Designing a minibinder against a DUF3168 domain-containing protein

Our target was a DUF3168 domain-containing protein, with this sequence: MRQECGSRSKEIDIFIEMSLLIGEHISSVLGLSAVVASKFGERIFPIVIPEGISQYPYIVYGGLSIQPDYTKDGAGQDNTQVQVTVVGKGASETIEMANEIRYKLEGVRAGYAKFTVNDCTVSSIDVEYLQEIDAYAVNIVFNFKTNDK

The starting minibinder had this one: GPPGYRYTLNFFALAPQAGILRGVAVNITLDFPEPPTVEELLEEVDEAFDELLAETDDPAFRRSLRRARRQFRRMIRQQQ

The two are predicted to dock like this:
């Protein structure tokens, strides 16, 4: 897309797939939780939801970033923002499951081969009804403080 | 044209279609002839999201766009 007036221009692209290193942390923490496994099984998806998915609940997650990176702090840590969305058929049940996901991730520290997670805070939470699929979604935006190795 | 100062925004959005919920990655590139002020950057971000919102009627995608805009505005205003 282009703005017609002035000296500025815009390009807007939609991609189906993106790689997300923080996904190793998300899948590790949630995959080790018995409560999460009992409710979601293997239905924790980076960005792309498998076509034909018919089992609820499920989780989908993806990052938010701006470059140049204006979110670094003075300690040399990166701030990595990730939206984690919990999708379910019942409003109360979906909210309860989303709270469990929040508590499994919030404040957790961990180390991986290429990076460390030093903290995790919640930037926002909202609930929506997805009329087209008759389902509820709880969207949690997390801020992860990380360092590359 | 000659290169300017470029801002690239990447985010994830929900896009229900034909009874299926899809996640999509969205990339917005904003080019400036000189480094923008915070207010100039916010204005262009708002305009980019307004253009995206004008191109879709899907309520879930529109909510995802508004959520992303709110988060990017927060990130930009936190610059010191």
């Amino acid at each position: 897309m282009r703005q017609e007036c002035g000296s500025r221009s815009k390009e807007i692209d939609i991609f189906i797939e993106m790689s997300l290193l923080i996904g190793e942390h998300i899948s590790s923490v949630l995959g080790l939780s018995a409560v999460v496994a009992s409710k979601f099984g293997e239905r924790i998806f980076p960005i792309v939801i498998p076509e034909g998915i018919s089992q609820y609940p499920y989780i989908v997650y993806g990052g938010l970033s701006i470059q140049p990176d204006y979110t670094k702090d003075g300690a040399g840590q990166d701030n990595t923002q990730v939206q984690v969305t919990v999708v379910g058929k019942g409003a109360s049940e979906t909210i309860e499951m989303a709270n469990e996901i929040r508590y499994k991730l919030e404040g957790v520290r961990a180390g991986y081969a290429k990076f460390t997670v030093n903290d995790c805070t919640v930037s926002s939470i909202d609930v929506e009804y997805l009329q087209e699929i008759d389902a509820y979604a709880v969207n949690i935006v997390f801020n992860f403080k990380t360092n590359d190795k | 044209g000659p290169p300017g100062y470029r801002y690239t925004l990447n985010f994830f959005a929900l896009a229900p279609q034909a009874g299926i919920l899809r996640g999509v990655a969205v990339n917005i590139t904003l080019d400036f002839p000189e480094p923008p002020t915070v207010e100039e950057l916010l204005e262009e971000v708002d305009e980019a999201f307004d253009e995206l919102l004008a191109e879709t009627d899907d309520p879930a995608f529109r909510r995802s766009l508004r959520r992303a805009r709110r988060q990017f505005r927060r990130m930009i205003r936190q610059q010191q």

Every complex here was modelled, and every binding outcome was predicted from those models rather than measured.

The first variant combined R6S and Y7G, and was predicted to be a far poorer binder than the starting design, which remained the template, the best design so far. In the binder's first strand, Tyr7 had rested against the target's Ile66, Pro68 and Tyr70, while Arg6 only grazed the surface. The variant could not be placed with confidence. Glycine removes the ring and loosens a strand, so I suspect Y7G, although the swaps were not separated.

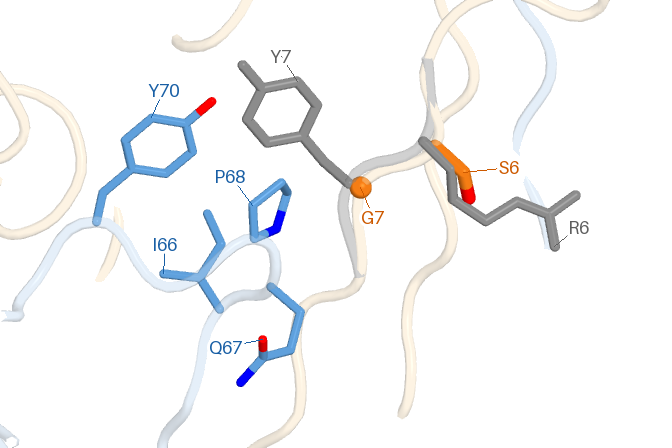
Y7G and R6S are laid onto the earlier pose, with old side chains gray, new ones orange, and the target's Ile66, Gln67, Pro68 and Tyr70 blue. Each close-up shows one of several predicted models, with close polar atoms joined by dashes; a bond that most other predictions lack is treated as absent in the text.

The binder bearing T8I and L14R was modelled to engage the target less tightly than the template did. Its Ile8 kept a backbone hydrogen bond to the target's Gln67, but Arg14 lost leucine's light contacts around the target's Val60 and Thr85, and the pose shifted. A charge may have suited that partly nonpolar patch poorly.

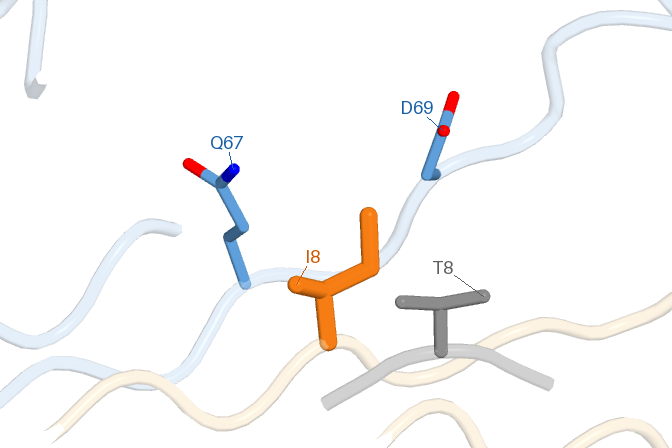
T8I is shown beside the target's Gln67 and Asp69.

The F12R and L30A variant was expected to lose a great deal of affinity. The binder's Phe12 had covered the target's Val60, Gly62 and Gln83, whereas Leu30, in the second strand, hardly reached the target. No reliable pose emerged. Glycine leaves room for a flat ring to lie close to a sheet, and charged arginine was plausibly a poor substitute.

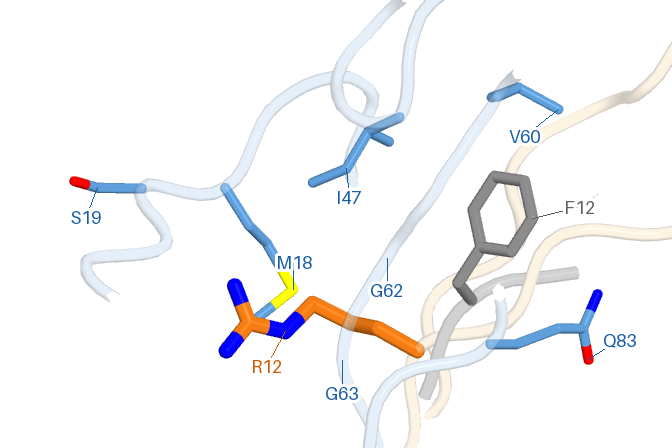
F12R is overlaid on the earlier pose near the target's Val60, Gly62, Gly63 and Gln83.

The form with T29Y and F32E performed far worse than the template in the predictions. The binder's second-strand Thr29 had only brushed the target's Ser9, and its loop residue Phe32 had no steady contact, so the contacts did not explain why the variant lacked a dependable pose. Perhaps Phe32 supported the binder's own fold.

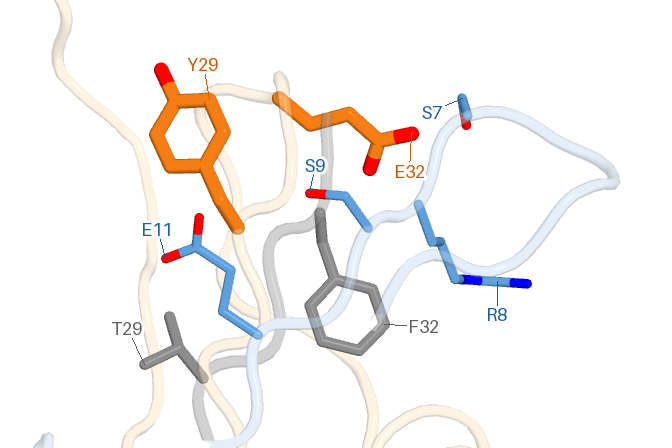
T29Y and F32E are placed on the earlier pose beside the target's Ser7, Arg8, Ser9 and Glu11.

M75Y on its own gave a poorer predicted binder. Met75, in the binder's second helix, had lain against the target's Ile66 and Gln81, and tyrosine kept only Ile66. A flexible methionine probably fitted that space better than a rigid ring.

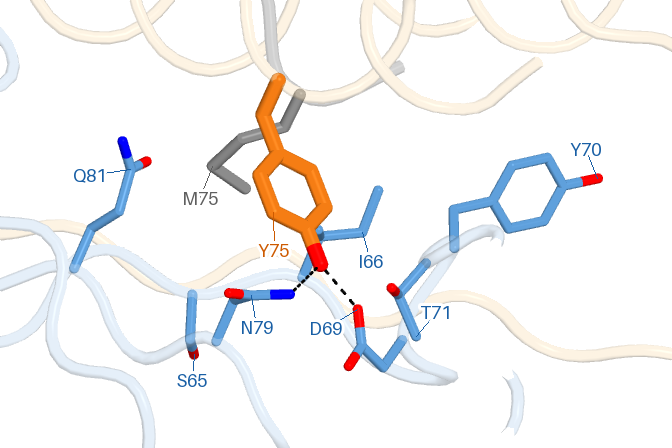
M75Y is shown with target residues including Ile66 and Gln81.

With A15Q and Q17A, the binder was predicted to engage the target more tightly, and this variant became the template. Binder position 15, ending the first strand, made no steady contact before or after, and position 17, in the following loop, still just skimmed the target's Glu132. The contacts offered no explanation, and neither swap could be credited alone.

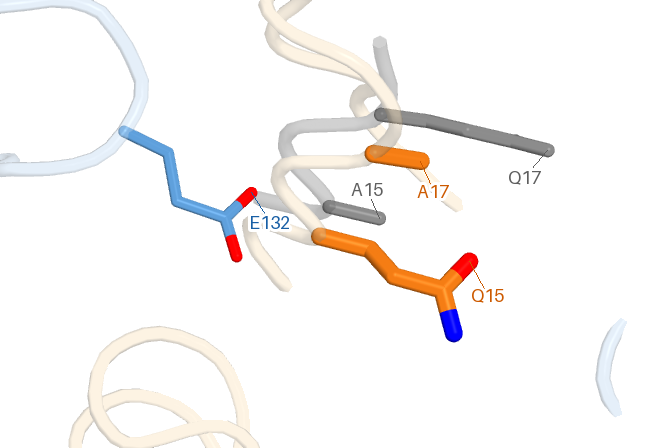
Q17A and A15Q appear with the target's Glu132.

The F32L and A60N variant was expected to lose much of this new template's affinity. Asn60, in the binder's second helix, settled against the target's Leu130, which alanine had only grazed, while binder position 32 stayed at the fringe. A polar amide against leucine may have been costly, or losing Phe32 may again have disturbed the fold.

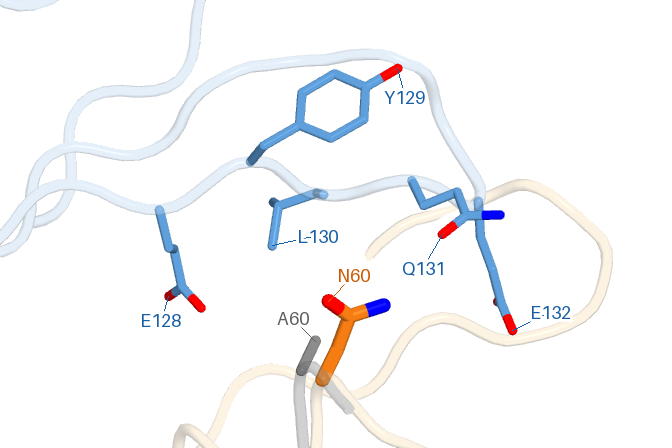
A60N is shown with the target's Glu128 through Glu132.

Against the target, the A25F and I28F form was computed to perform worse. Both swaps lay in the binder's second strand. Position 25 kept its backbone hydrogen bond to the target's Asp13 but traded Phe15 for Met18, and Phe28 leaned on the target's Lys10. Meanwhile the binder's Phe12 lost the target's Gln83, and its Phe72 lost Leu64. The added bulk may have cost better contacts elsewhere.

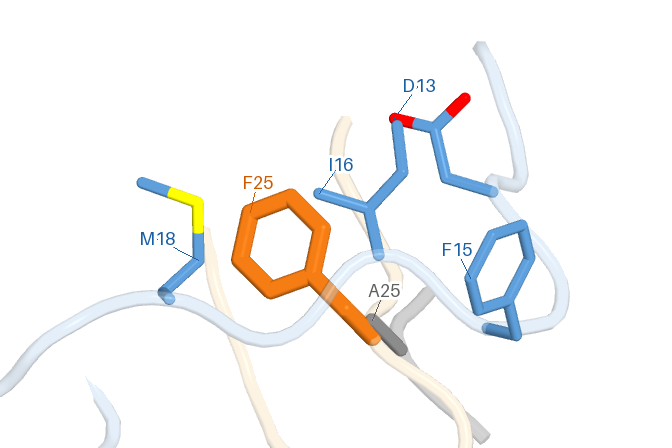
A25F appears among the target's Asp13, Phe15, Ile16 and Met18.

I20W with V26T was predicted to make a poorer binder than the template. The binder's Trp20 reached from its loop to the target's Ile49, but Thr26, in the second strand, lost valine's contact with the target's Ile12, and the pose moved. Threonine has valine's shape with a hydroxyl replacing a methyl, which may have suited that greasy neighbour less well.

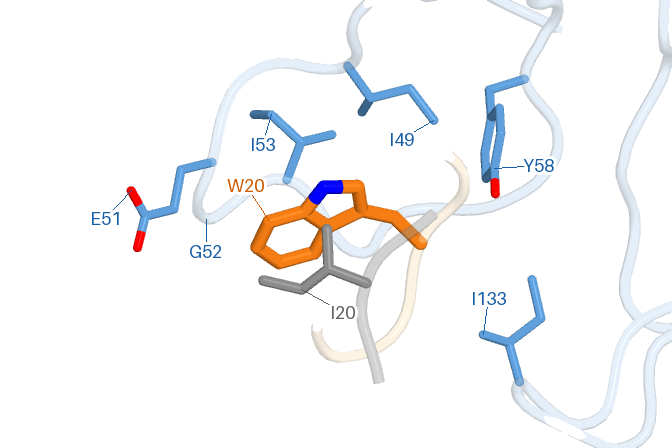
I20W is shown near the target's Ile49, Tyr58 and Ile133.

The binder bearing F72V held the target less tightly in the model. From the second helix, Phe72 had spanned the target's Leu64, Ser65 and Ile66, and valine reached only Ile66. This swap came alone, suggesting that the position needed reach as well as hydrophobic character.

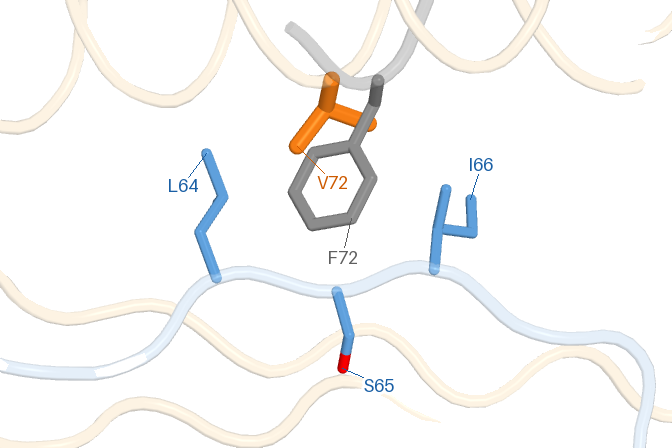
F72V is shown against the target's Leu64, Ser65 and Ile66.

The T8I and Q79M variant was expected to lose affinity. The binder's Ile8 kept its backbone bond and added contact with the target's Asp69. However, the target's Tyr70 lost its contacts with both binder position 79, in the second helix, and the binder's Tyr7. That may have been the cost, though T8I had now featured in two setbacks and could have contributed to both.

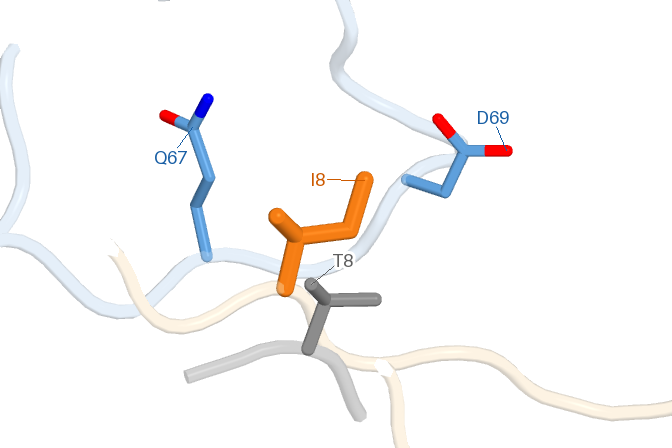
T8I appears next to the target's Gln67 and Asp69.

The E47H and A48E form performed about on a par with the template in the predictions, and was not carried forward. In the binder's first helix, positions 47 and 44 lost their salt bridges to the target's Arg8, and Glu48 merely brushed the target's Arg2. The pose shifted, and the binder's Arg70 paired with the target's Asp126. Either the old bridges mattered little or the new contacts compensated.

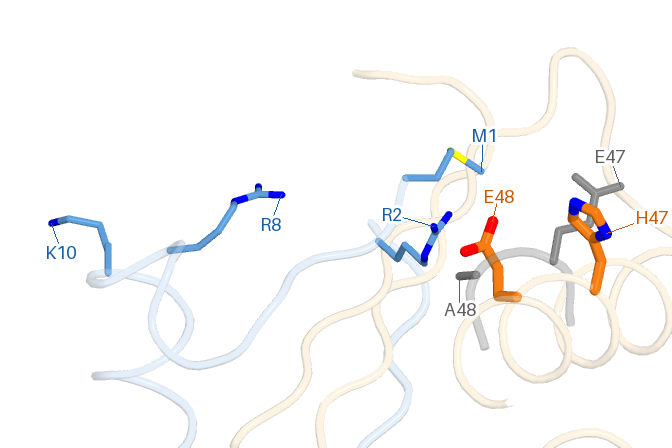
A48E and E47H are shown with the target's Met1, Arg2, Arg8 and Lys10.

F12L with R67V gave a far poorer predicted binder. Besides removing the ring over the target's Val60 and Gly62, this removed the binder's second-helix Arg67, which had formed salt bridges with the target's Asp126 and Glu128. Valine cannot pair with those acids. The variant found no convincing pose, and either loss could have been responsible.

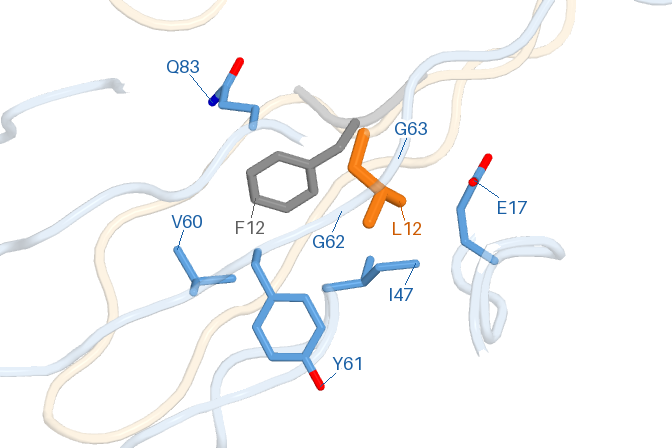
F12L is laid onto the earlier pose near the target's Val60, Tyr61, Gly62 and Gln83.

The binder bearing R22P was modelled to engage the target far less tightly. Its Arg22, early in the second strand, had only light contact with the target's Ile14 and Ile49. Proline made no steady contact, the pose shifted, and the binder's Phe12 came away from the target's Gly62 and Gln83. Proline restricts the backbone and lacks an amide hydrogen, so it may have distorted the strand at this point.

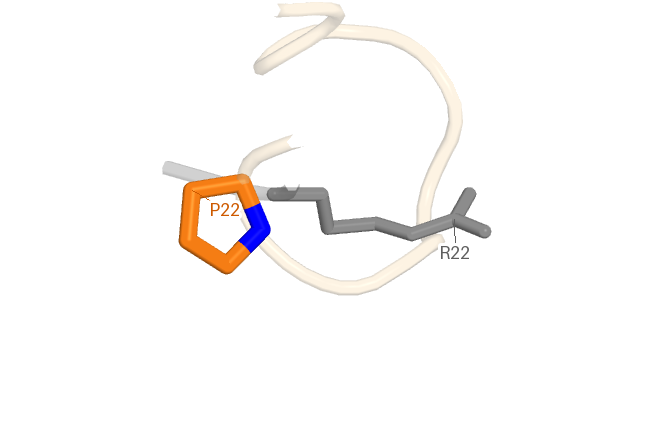
R22P is shown with the old binder laid onto the new pose and no target residue close enough to draw.

The V26I variant was predicted to gain affinity, and it became the template. Valine had sat against the target's Ile12, whereas isoleucine lightly touched Ile12, Asp13 and Ile14. Elsewhere, the backbones of the binder's Leu21 and Asp31 gained hydrogen bonds to the target's Tyr58 and Ser9, respectively. The slightly larger nonpolar side chain may have helped by adjusting how the strand sat.

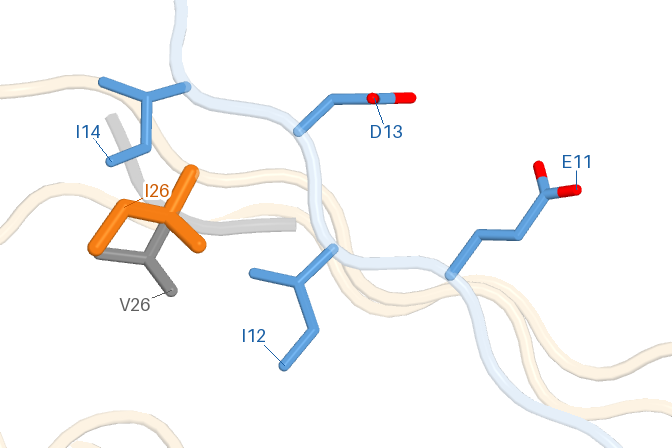
V26I appears alongside the target's Glu11, Ile12, Asp13 and Ile14.

The P16A and A25P form was computed to perform better than that template, and both swaps were kept. The binder's Ala16 preserved the loop's contact with the target's Glu132. Its Pro25 stayed against the target's Ile47 but gave up packing and a backbone hydrogen bond with Phe15. As the pose shifted, the binder's Asn10 picked up Phe15, and its Phe12 and Leu21 regained the target's Val60 and Ile49, respectively. This reseating may explain the gain, though neither swap was tested alone.

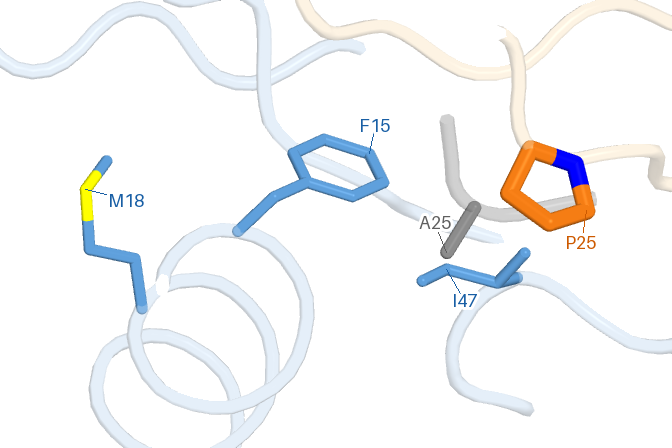
A25P is shown with the target's Phe15, Met18 and Ile47.

That variant was the best overall, carrying A15Q, P16A, Q17A, A25P and V26I. It was predicted to bind far better than the starting design, with a confidently modelled interface and this sequence: GPPGYRYTLNFFALQAAAGILRGVPINITLDFPEPPTVEELLEEVDEAFDELLAETDDPAFRRSLRRARRQFRRMIRQQQ

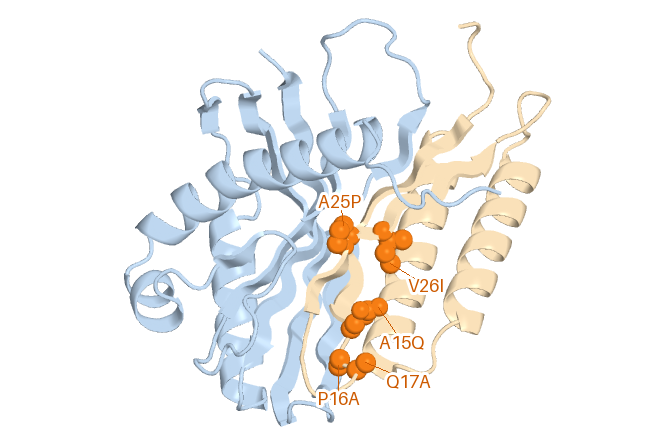
The whole final complex is shown with the target pale blue, the binder pale orange, and side chains that differ from the start as orange spheres.

So what did this target want? The predictions favored a binder whose first strand paired with the backbone of the target's Ser65 and Gln67, with aromatic rings at binder positions 7 and 12 over the target's Ile66 and its Val60 and Gly62 patch. In the second helix, they favored a large ring at 72 and flexible methionine at 75, both supported by single swaps. The best design also kept Arg63 and Arg67 facing the target's acidic Asp126 and Glu128 patch, and Leu21 in a hydrophobic cluster around the target's Ile49 and Ile133.

The predicted gains came from keeping that core and making modest changes beside it, at binder positions 15 to 17, 25 and 26, with only isoleucine at 26 shown to help by itself. The predictions argued against shrinking Phe72, placing tyrosine at 75, or putting proline at 22, although proline was accommodated at 25. Less directly, since those swaps came in pairs, they also argued against crowding the second strand with rings and against replacing Tyr7, Phe12, Phe32 or Arg67.